# Side-chain swaps in an antibody Fv against a *Deinococcus* killer protein

A surface that mixes exposed aromatic rings with charges of both signs poses an awkward chemical problem: a binder must cover the nonpolar patches without stranding charged groups away from water. The largely helical site studied here, on the plasmid maintenance system killer protein of *Deinococcus*, was such a surface. All structures and effects on binding described below were predicted by computation, and none was measured.

Target sequence: MKFEFGSAIIKDIYEQGFSSRYARKFGPEVVKGFFKVMDRIDAAADEFDLAAFRGLNYKALQGNRSHQHSLRINDQWRVVVERQQAADGTWLLVVNIEDYH

Starting antibody Fv: VH: EVQLQESGPSLVKPSQTLSLTCSVTGDSITSDLWSWIRKFPGNKLEYMGYITVTGSTKYHPSLKSRISITRDTSKNQYYLQLNSVTTEDTATYYCASRDLDVWGAGTTVTVSS VL: DIVLTQSPATLSVTPGDSVSLSCRASQSVKMYLHWYQQKSHESPRLLIKYVPLLESGIPSRFSGSGSGTDFTLSINSVETEDFGMYFCQQSHRSRSTFGGGTKLEIK

Predicted structure:
Amino acid sequence: MKFEFGSAIIKDIYEQGFSSRYARKFGPEVVKGFFKVMDRIDAAADEFDLAAFRGLNYKALQGNRSHQHSLRINDQWRVVVERQQAADGTWLLVVNIEDYH
Amino acid sequence: EVQLQESGPSLVKPSQTLSLTCSVTGDSITSDLWSWIRKFPGNKLEYMGYITVTGSTKYHPSLKSRISITRDTSKNQYYLQLNSVTTEDTATYYCASRDLDVWGAGTTVTVSS
Amino acid sequence: DIVLTQSPATLSVTPGDSVSLSCRASQSVKMYLHWYQQKSHESPRLLIKYVPLLESGIPSRFSGSGSGTDFTLSINSVETEDFGMYFCQQSHRSRSTFGGGTKLEIK
Repeated sequence: MKFEFGSAIIKDIYEQGFSSRYARKFGPEVVKGFFKVMDRIDAAADEFDLAAFRGLNYKALQGNRSHQHSLRINDQWRVVVERQQAADGTWLLVVNIEDYH
Repeated sequence: EVQLQESGPSLVKPSQTLSLTCSVTGDSITSDLWSWIRKFPGNKLEYMGYITVTGSTKYHPSLKSRISITRDTSKNQYYLQLNSVTTEDTATYYCASRDLDVWGAGTTVTVSS
Repeated sequence: DIVLTQSPATLSVTPGDSVSLSCRASQSVKMYLHWYQQKSHESPRLLIKYVPLLESGIPSRFSGSGSGTDFTLSINSVETEDFGMYFCQQSHRSRSTFGGGTKLEIK
């Protein structure tokens, strides 16, 4: 499934990994979880495949955030994406790694 | 604990179809993505392809015309078919999770007259 | 395809020696480089997923380093159970590929 980055910070973590200065605030397990989520987005055929993957818990956020979807890293952290439409289907804009709070 | 086990013939004749089964225990095959890998004589590994949670497939481009990966969710099994085999398809075949953190024991298949 | 070149092809060592195994990629794979061990008559075992993170249960004598195109698996004080084949594998946005392997054998 196609994706791009809507955050320079998140893009830097994806591209630099543990060498990114932004990776320190998340720690190694959250960054590893982010890589696993990104690998699963890349491997997925479409968003229905993401939705069927129980471990990701792919779902729309509620309220004024209903334009965003989340994918689970662990019990505390999630990846936030925004669905984008193109002629050849839906792709994902990856915008954040956030704590559930 | 997730366990994978390959089964199928050890000898296949050239031009025939190679058919293998992966039996998965300890988890549902609908909870992950599943792959086939092969190891040639000389220890070269090739990632053959995988099947997604919804049953969509992705294949190695050189195999795309000959390969099929399918599943039966009621048996918790997924399958490899490789058509029109040659002696170059002689290898040890592994089933594994897409992330390659869980592997089957492997099954050796010889393609010979 | 991204080609992974492992060197040397064979390392002959005595238990207690420390060794380094090289994996070089034909183009950058960022941190999406993984390491596997395969002993005779066994399936591959994941050692490192996303360099440098060791998998749970892997002894601390194993470590991974590098990024981009040049990666190293290090084993401090090789034990008799460490002999076997070692493979690198990449998963960066392209079709997954494996290195040719390094055989670690007793001298």

The antibody's heavy and light chains are marked HC and LC, each numbered sequentially, and residues without either mark belong to the target. Each step applied swaps to the reference, the best design up to that point.

## Step 1: LC K30Y and LC R93G

LC Lys30 rested against Glu15, and LC Arg93 against Phe3. Replacing them with tyrosine and glycine left the score essentially unchanged. The tyrosine reached Tyr14 as well as Glu15, while the glycine lost Phe3 and only grazed Asp42. Gain and loss may have cancelled, or neither mattered much.

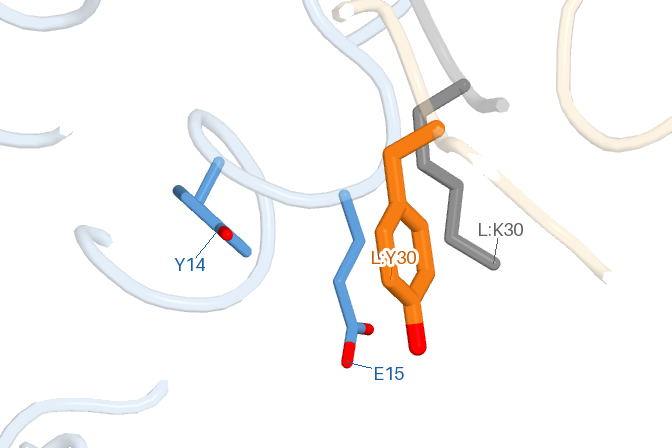
LC K30Y beside Tyr14 and Glu15, with the old side chain gray, the new one orange and target residues blue. Dashes in these pictures mark polar contacts in a single prediction; the text counts only contacts that most of the models share.

## Step 2: HC T54S and LC K30Y

The same LC tyrosine was paired with serine at HC Thr54, which hydrogen-bonded to Asp49 through backbone and side chain. The result was level with the reference. Serine kept both bonds and touched Phe48, suggesting that threonine's methyl group was dispensable. The tyrosine again added Tyr14.

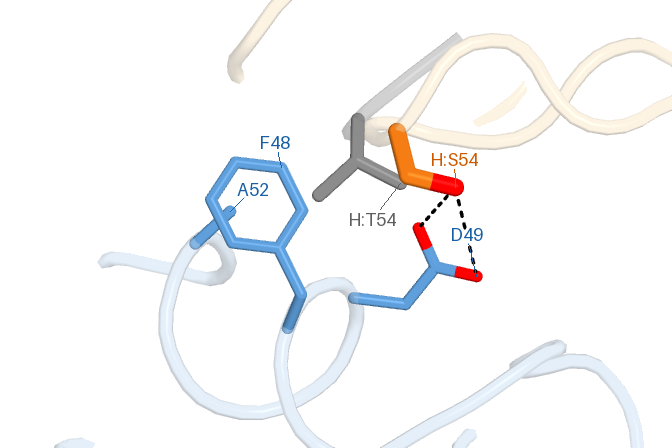
HC T54S with Phe48, Asp49 and Ala52.

## Step 3: HC D99E

HC Asp99, in CDR-H3, formed a salt bridge with Arg40. Lengthening it to glutamate made no appreciable difference. The bridge survived, but the carboxylate now lay near the like-charged Asp39, which gained HC Arg98 as a partner and lost two LC tyrosines. These changes may have offset one another.

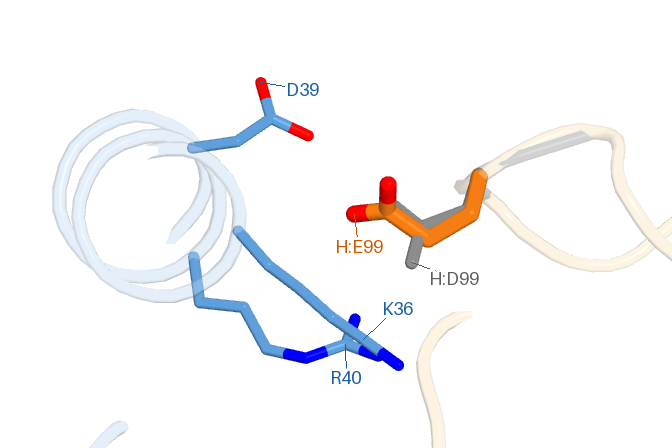
HC D99E with Lys36, Asp39 and Arg40.

## Step 4: LC E55R and LC R93A

LC Glu55, salt-bridged to Lys32, became arginine, and LC Arg93, next to Phe3, became alanine. This design was inferior by the score. Neither new residue held a steady target contact. Since removing LC Arg93 had been tolerated in step 1, the charge reversal facing Lys32 was the likelier cause.

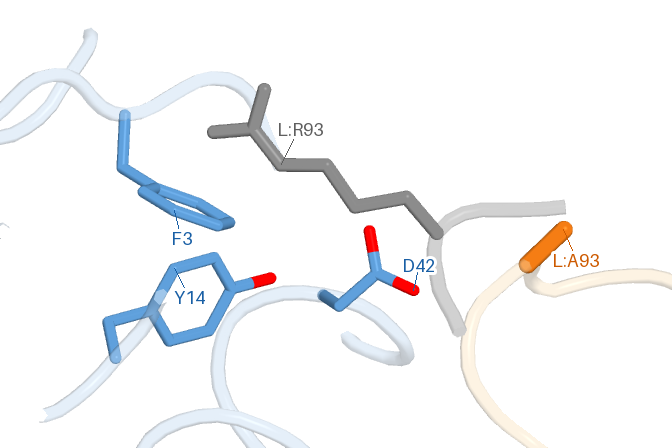
LC R93A with Phe3, Tyr14 and Asp42.

## Step 5: HC D99E and LC P52Q

Glutamate again replaced the partner of Arg40, this time alongside glutamine at LC Pro52, which lay against Phe18. The pair proved superior by the score and became the reference. Both contacts persisted, and new hydrogen bonds joined LC Tyr32 to the Phe35 backbone and LC His92 to Tyr14. HC D99E alone had been neutral, so removing the rigid proline may have let the light chain settle, although LC P52Q was never tried alone.

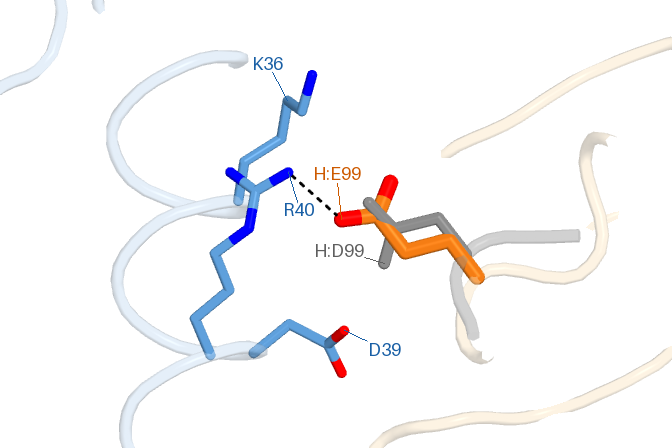
HC D99E with Lys36, Asp39 and Arg40.

## Step 6: HC Y50R and LC Y50V

HC Tyr50 touched Ala43 and hydrogen-bonded to its backbone, while LC Tyr50 lay across Lys32, Phe35 and Lys36. With arginine and valine in their respective places, the design was markedly inferior. Arginine retained only the hydrogen bond, and valine reached only Phe35. Lost packing on either chain could have been responsible.

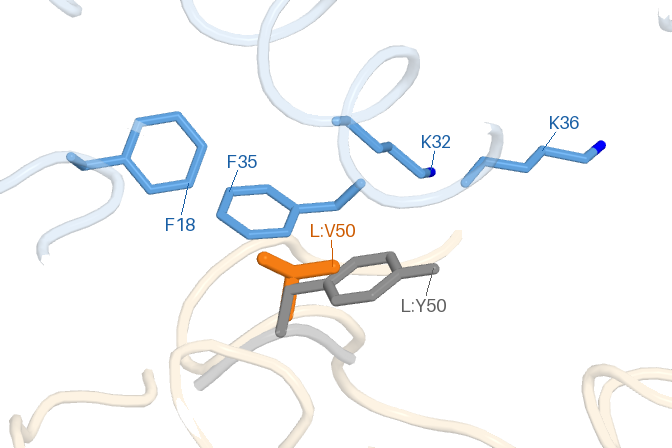
LC Y50V with Phe18, Lys32, Phe35 and Lys36.

## Step 7: LC Y50E

LC Tyr50 alone was next exchanged, placing glutamate by the same two lysines and Phe35. The score judged it far inferior. Glutamate bridged to neither lysine and scarcely met Phe35, and both hydrogen bonds gained in step 5 disappeared. This patch apparently needed a broad surface against the ring and the lysines' hydrocarbon stems more than an opposite charge.

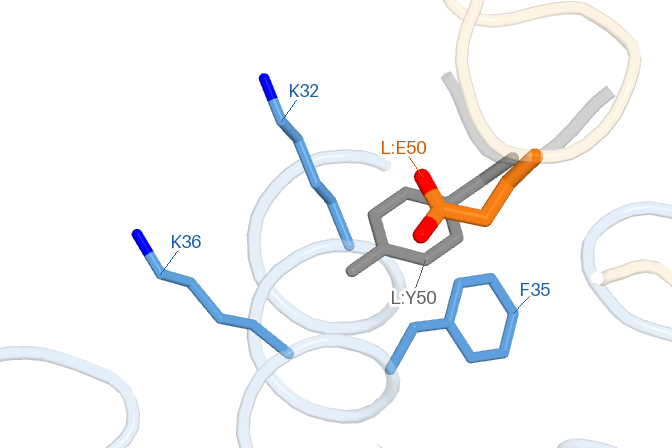
LC Y50E with Lys32, Phe35 and Lys36.

## Step 8: HC T54W and HC E99H

Tryptophan replaced HC Thr54, the partner of Asp49, and histidine replaced HC Glu99, the partner of Arg40. The outcome was inferior by a wide margin. Tryptophan bonded to the Phe48 backbone but no longer to Asp49, and histidine touched Asp39 and Arg40 without a salt bridge. The added bulk probably could not make up for the lost polar pairings.

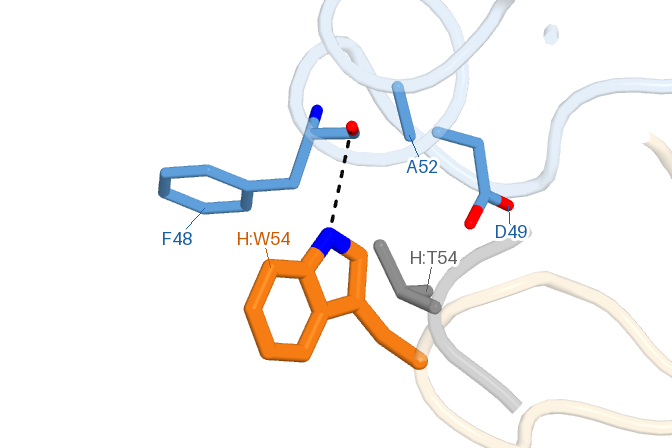
HC T54W with Phe48, Asp49 and Ala52.

## Step 9: HC S31Y and HC T52K

HC Ser31 only skirted Phe53 and Arg54, whereas HC Thr52 hydrogen-bonded to Asp49. Swapping them for tyrosine and lysine gave a greatly inferior design. Tyrosine settled against Arg54, but lysine made only glancing contacts and no bridge to Asp49. A long cation may have fitted poorly where a short hydroxyl had served, though the swaps were not separated.

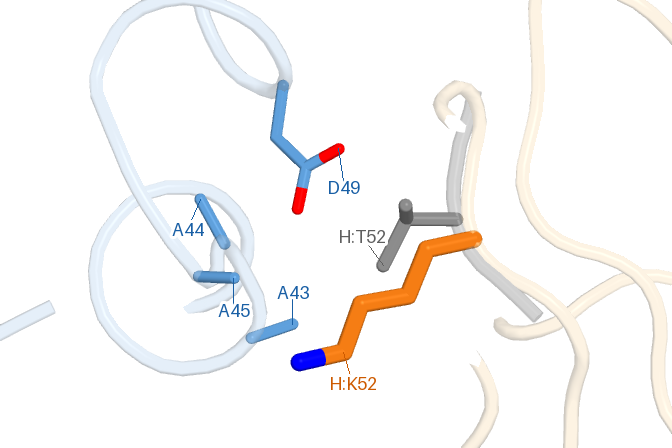
HC T52K with Ala43, Ala44, Ala45 and Asp49.

## Step 10: LC K30F

LC Lys30, which by now touched both Tyr14 and Glu15, became phenylalanine. By the score this was superior, and it was carried forward. The new ring had the same two neighbours, so the contacts did not explain the gain. Nor was aromatic character clearly enough, since tyrosine had brought no benefit in the earlier paired swaps.

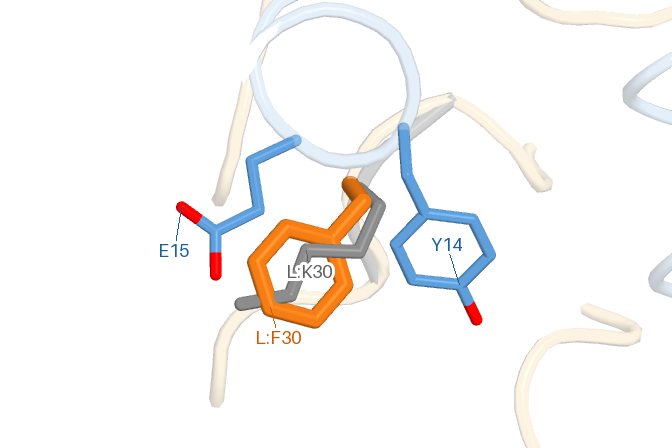
LC K30F with Tyr14 and Glu15.

## Step 11: LC F30M and LC Y50A

Methionine took over from LC Phe30 beside Tyr14 and Glu15, and alanine from LC Tyr50 over Lys32, Phe35 and Lys36. The design emerged far inferior to the reference. Methionine preserved both contacts, while alanine lost all three and merely brushed Phe18. Together with step 7, this pointed to the missing LC Tyr50 ring.

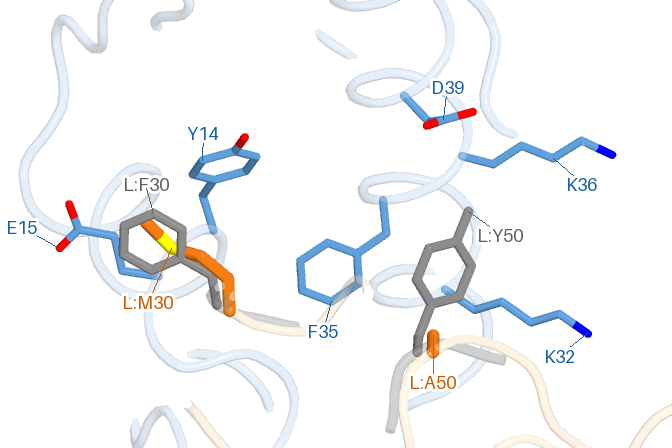
LC Y50A and LC F30M with Tyr14, Glu15, Lys32, Phe35, Lys36 and Asp39.

## Step 12: HC Y50R and LC Y50W

Arginine again displaced HC Tyr50 from Ala43, now with tryptophan replacing LC Tyr50 on the Phe35 patch. The combination was inferior, though less severely than in step 6. Tryptophan maintained contact with Lys32, Phe35 and Lys36, which plausibly softened the loss. The remaining deficit could have reflected its bulk or the arginine's lack of packing against Ala43.

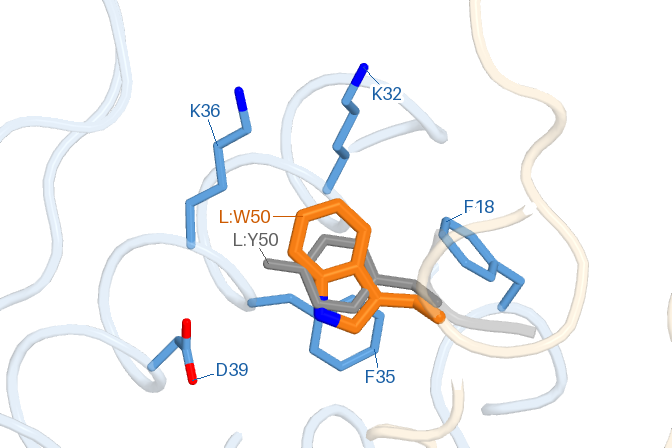
LC Y50W with Phe18, Lys32, Phe35, Lys36 and Asp39.

## Step 13: HC Y50M and LC L53K

HC Tyr50, on Ala43, became methionine, and LC Leu53, against Phe18 and Lys32, became lysine. The score placed this design far below the reference, as strongly inferior. Methionine touched Ala43 but lost the backbone hydrogen bond. Lysine bridged to Glu29 but left Phe18, and LC Tyr50 slipped off Lys36. The new salt bridge apparently did not repay these losses.

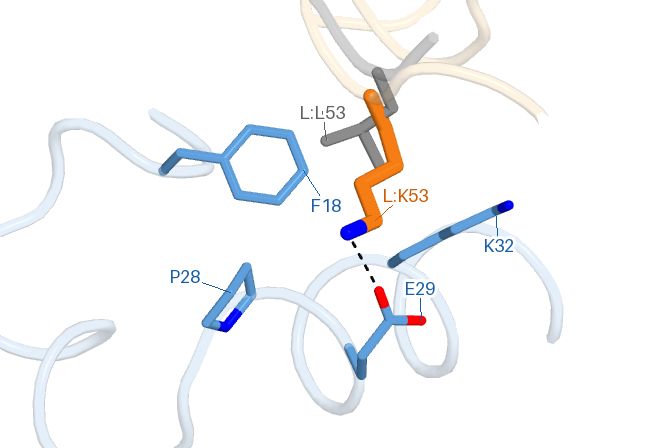
LC L53K with Phe18, Pro28, Glu29 and Lys32.

## Step 14: HC E99D

HC Glu99, bridged to Arg40 and close to Asp39, was returned to aspartate. The two designs were comparable, and glutamate stayed. Aspartate had the same interactions, implying that side-chain length mattered little and strengthening the case for LC P52Q in step 5.

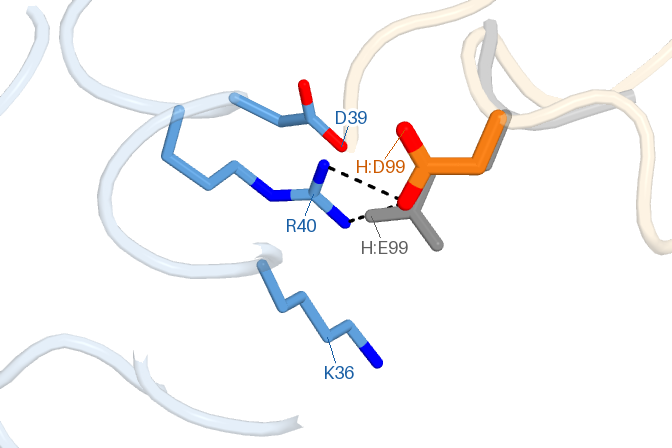
HC E99D with Lys36, Asp39 and Arg40.

## Step 15: LC S91R

LC Ser91, in only faint contact with Asp39 and Asp42, became arginine. The score hardly moved, and the swap was not retained. Arginine formed a salt bridge with Asp39, but LC Tyr50 lost Lys32, and LC Lys49 approached that like-charged residue. These disturbances may have cancelled the benefit.

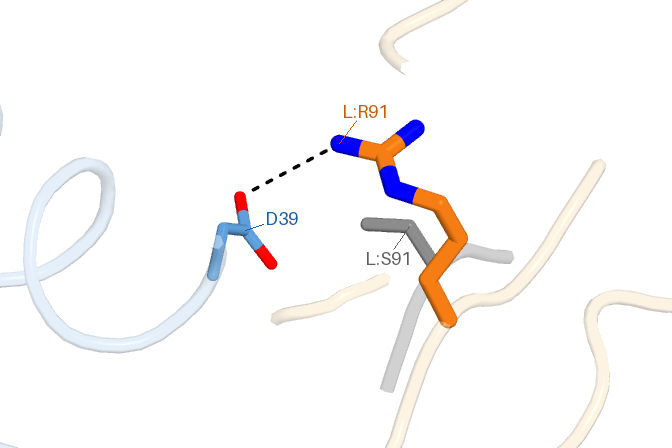
LC S91R with Asp39.

## Step 16: HC R98Y and LC Y32K

HC Arg98 was salt-bridged to Asp39, while LC Tyr32 touched Tyr14, Phe35 and Asp39 and bonded to the Phe35 backbone. Changing them to tyrosine and lysine, respectively, yielded a superior design and a new reference. LC Lys32 took over the Asp39 bridge and kept Tyr14, HC Tyr98 lay against Ala43, and LC Tyr50 regained Asp39. The chains had in effect traded a charge and a ring, perhaps placing each better, but neither swap could be credited alone.

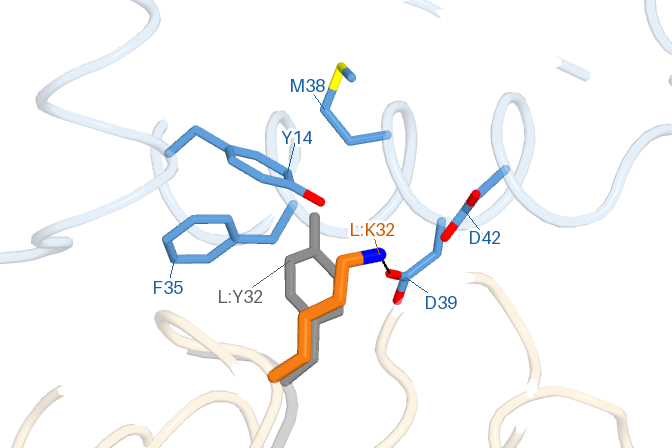
LC Y32K with Tyr14, Phe35, Met38, Asp39 and Asp42.

## Step 17: LC Y50F

LC Tyr50 now covered Lys32, Phe35, Lys36 and Asp39, and hydrogen-bonded to Asp39. Removing its hydroxyl gave an equivalent result, so tyrosine remained. Phenylalanine kept all four neighbours without the bond, suggesting that the ring supplied most of this position's value.

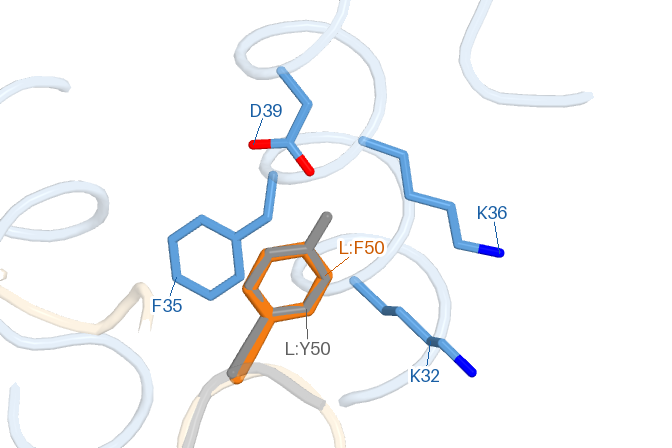
LC Y50F with Lys32, Phe35, Lys36 and Asp39.

## The resulting design and what the site favored

The best design was that of step 16, carrying HC R98Y and D99E with LC K30F, Y32K and P52Q. It was far superior to the start by the score, and its interface was predicted with confidence.

Final sequence: VH: EVQLQESGPSLVKPSQTLSLTCSVTGDSITSDLWSWIRKFPGNKLEYMGYITVTGSTKYHPSLKSRISITRDTSKNQYYLQLNSVTTEDTATYYCASYELDVWGAGTTVTVSS VL: DIVLTQSPATLSVTPGDSVSLSCRASQSVFMKLHWYQQKSHESPRLLIKYVQLLESGIPSRFSGSGSGTDFTLSINSVETEDFGMYFCQQSHRSRSTFGGGTKLEIK

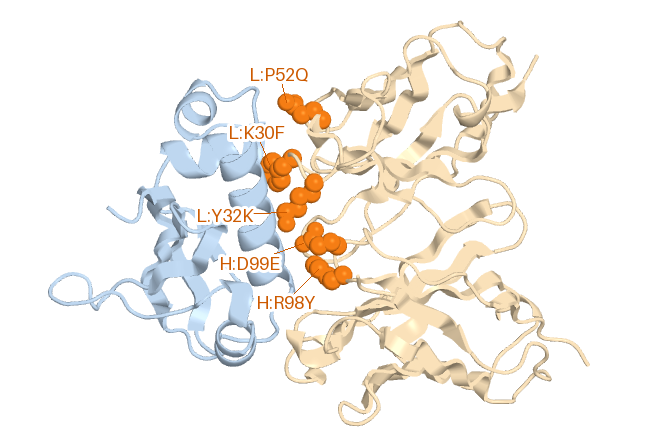
The final complex, with the target pale blue, the binder pale orange and side chains that differ from the start shown as orange spheres.

The predictions most clearly favored tyrosine or phenylalanine at LC 50, spread over Lys32, Phe35 and Lys36; every design with a small or acidic residue there was far inferior. They also favored phenylalanine at LC 30 near Glu15 and, less directly, glutamine at LC 52 and leucine at LC 53 beside Phe18. On the heavy chain, the preferred arrangement had small hydroxyl residues at HC 52 and 54 for Asp49, and tyrosine at HC 50 for Ala43, although those positions were changed only in pairs.

Among charged groups, the predictions favored either acid at HC 99 for Arg40, glutamate at LC 55 for the target's Lys32, and lysine at LC 32 for Asp39 when accompanied by tyrosine at HC 98. They argued against reversing an established charge pair, putting long or bulky residues in place of the hydroxyls by Asp49, and giving up nonpolar packing for an extra salt bridge.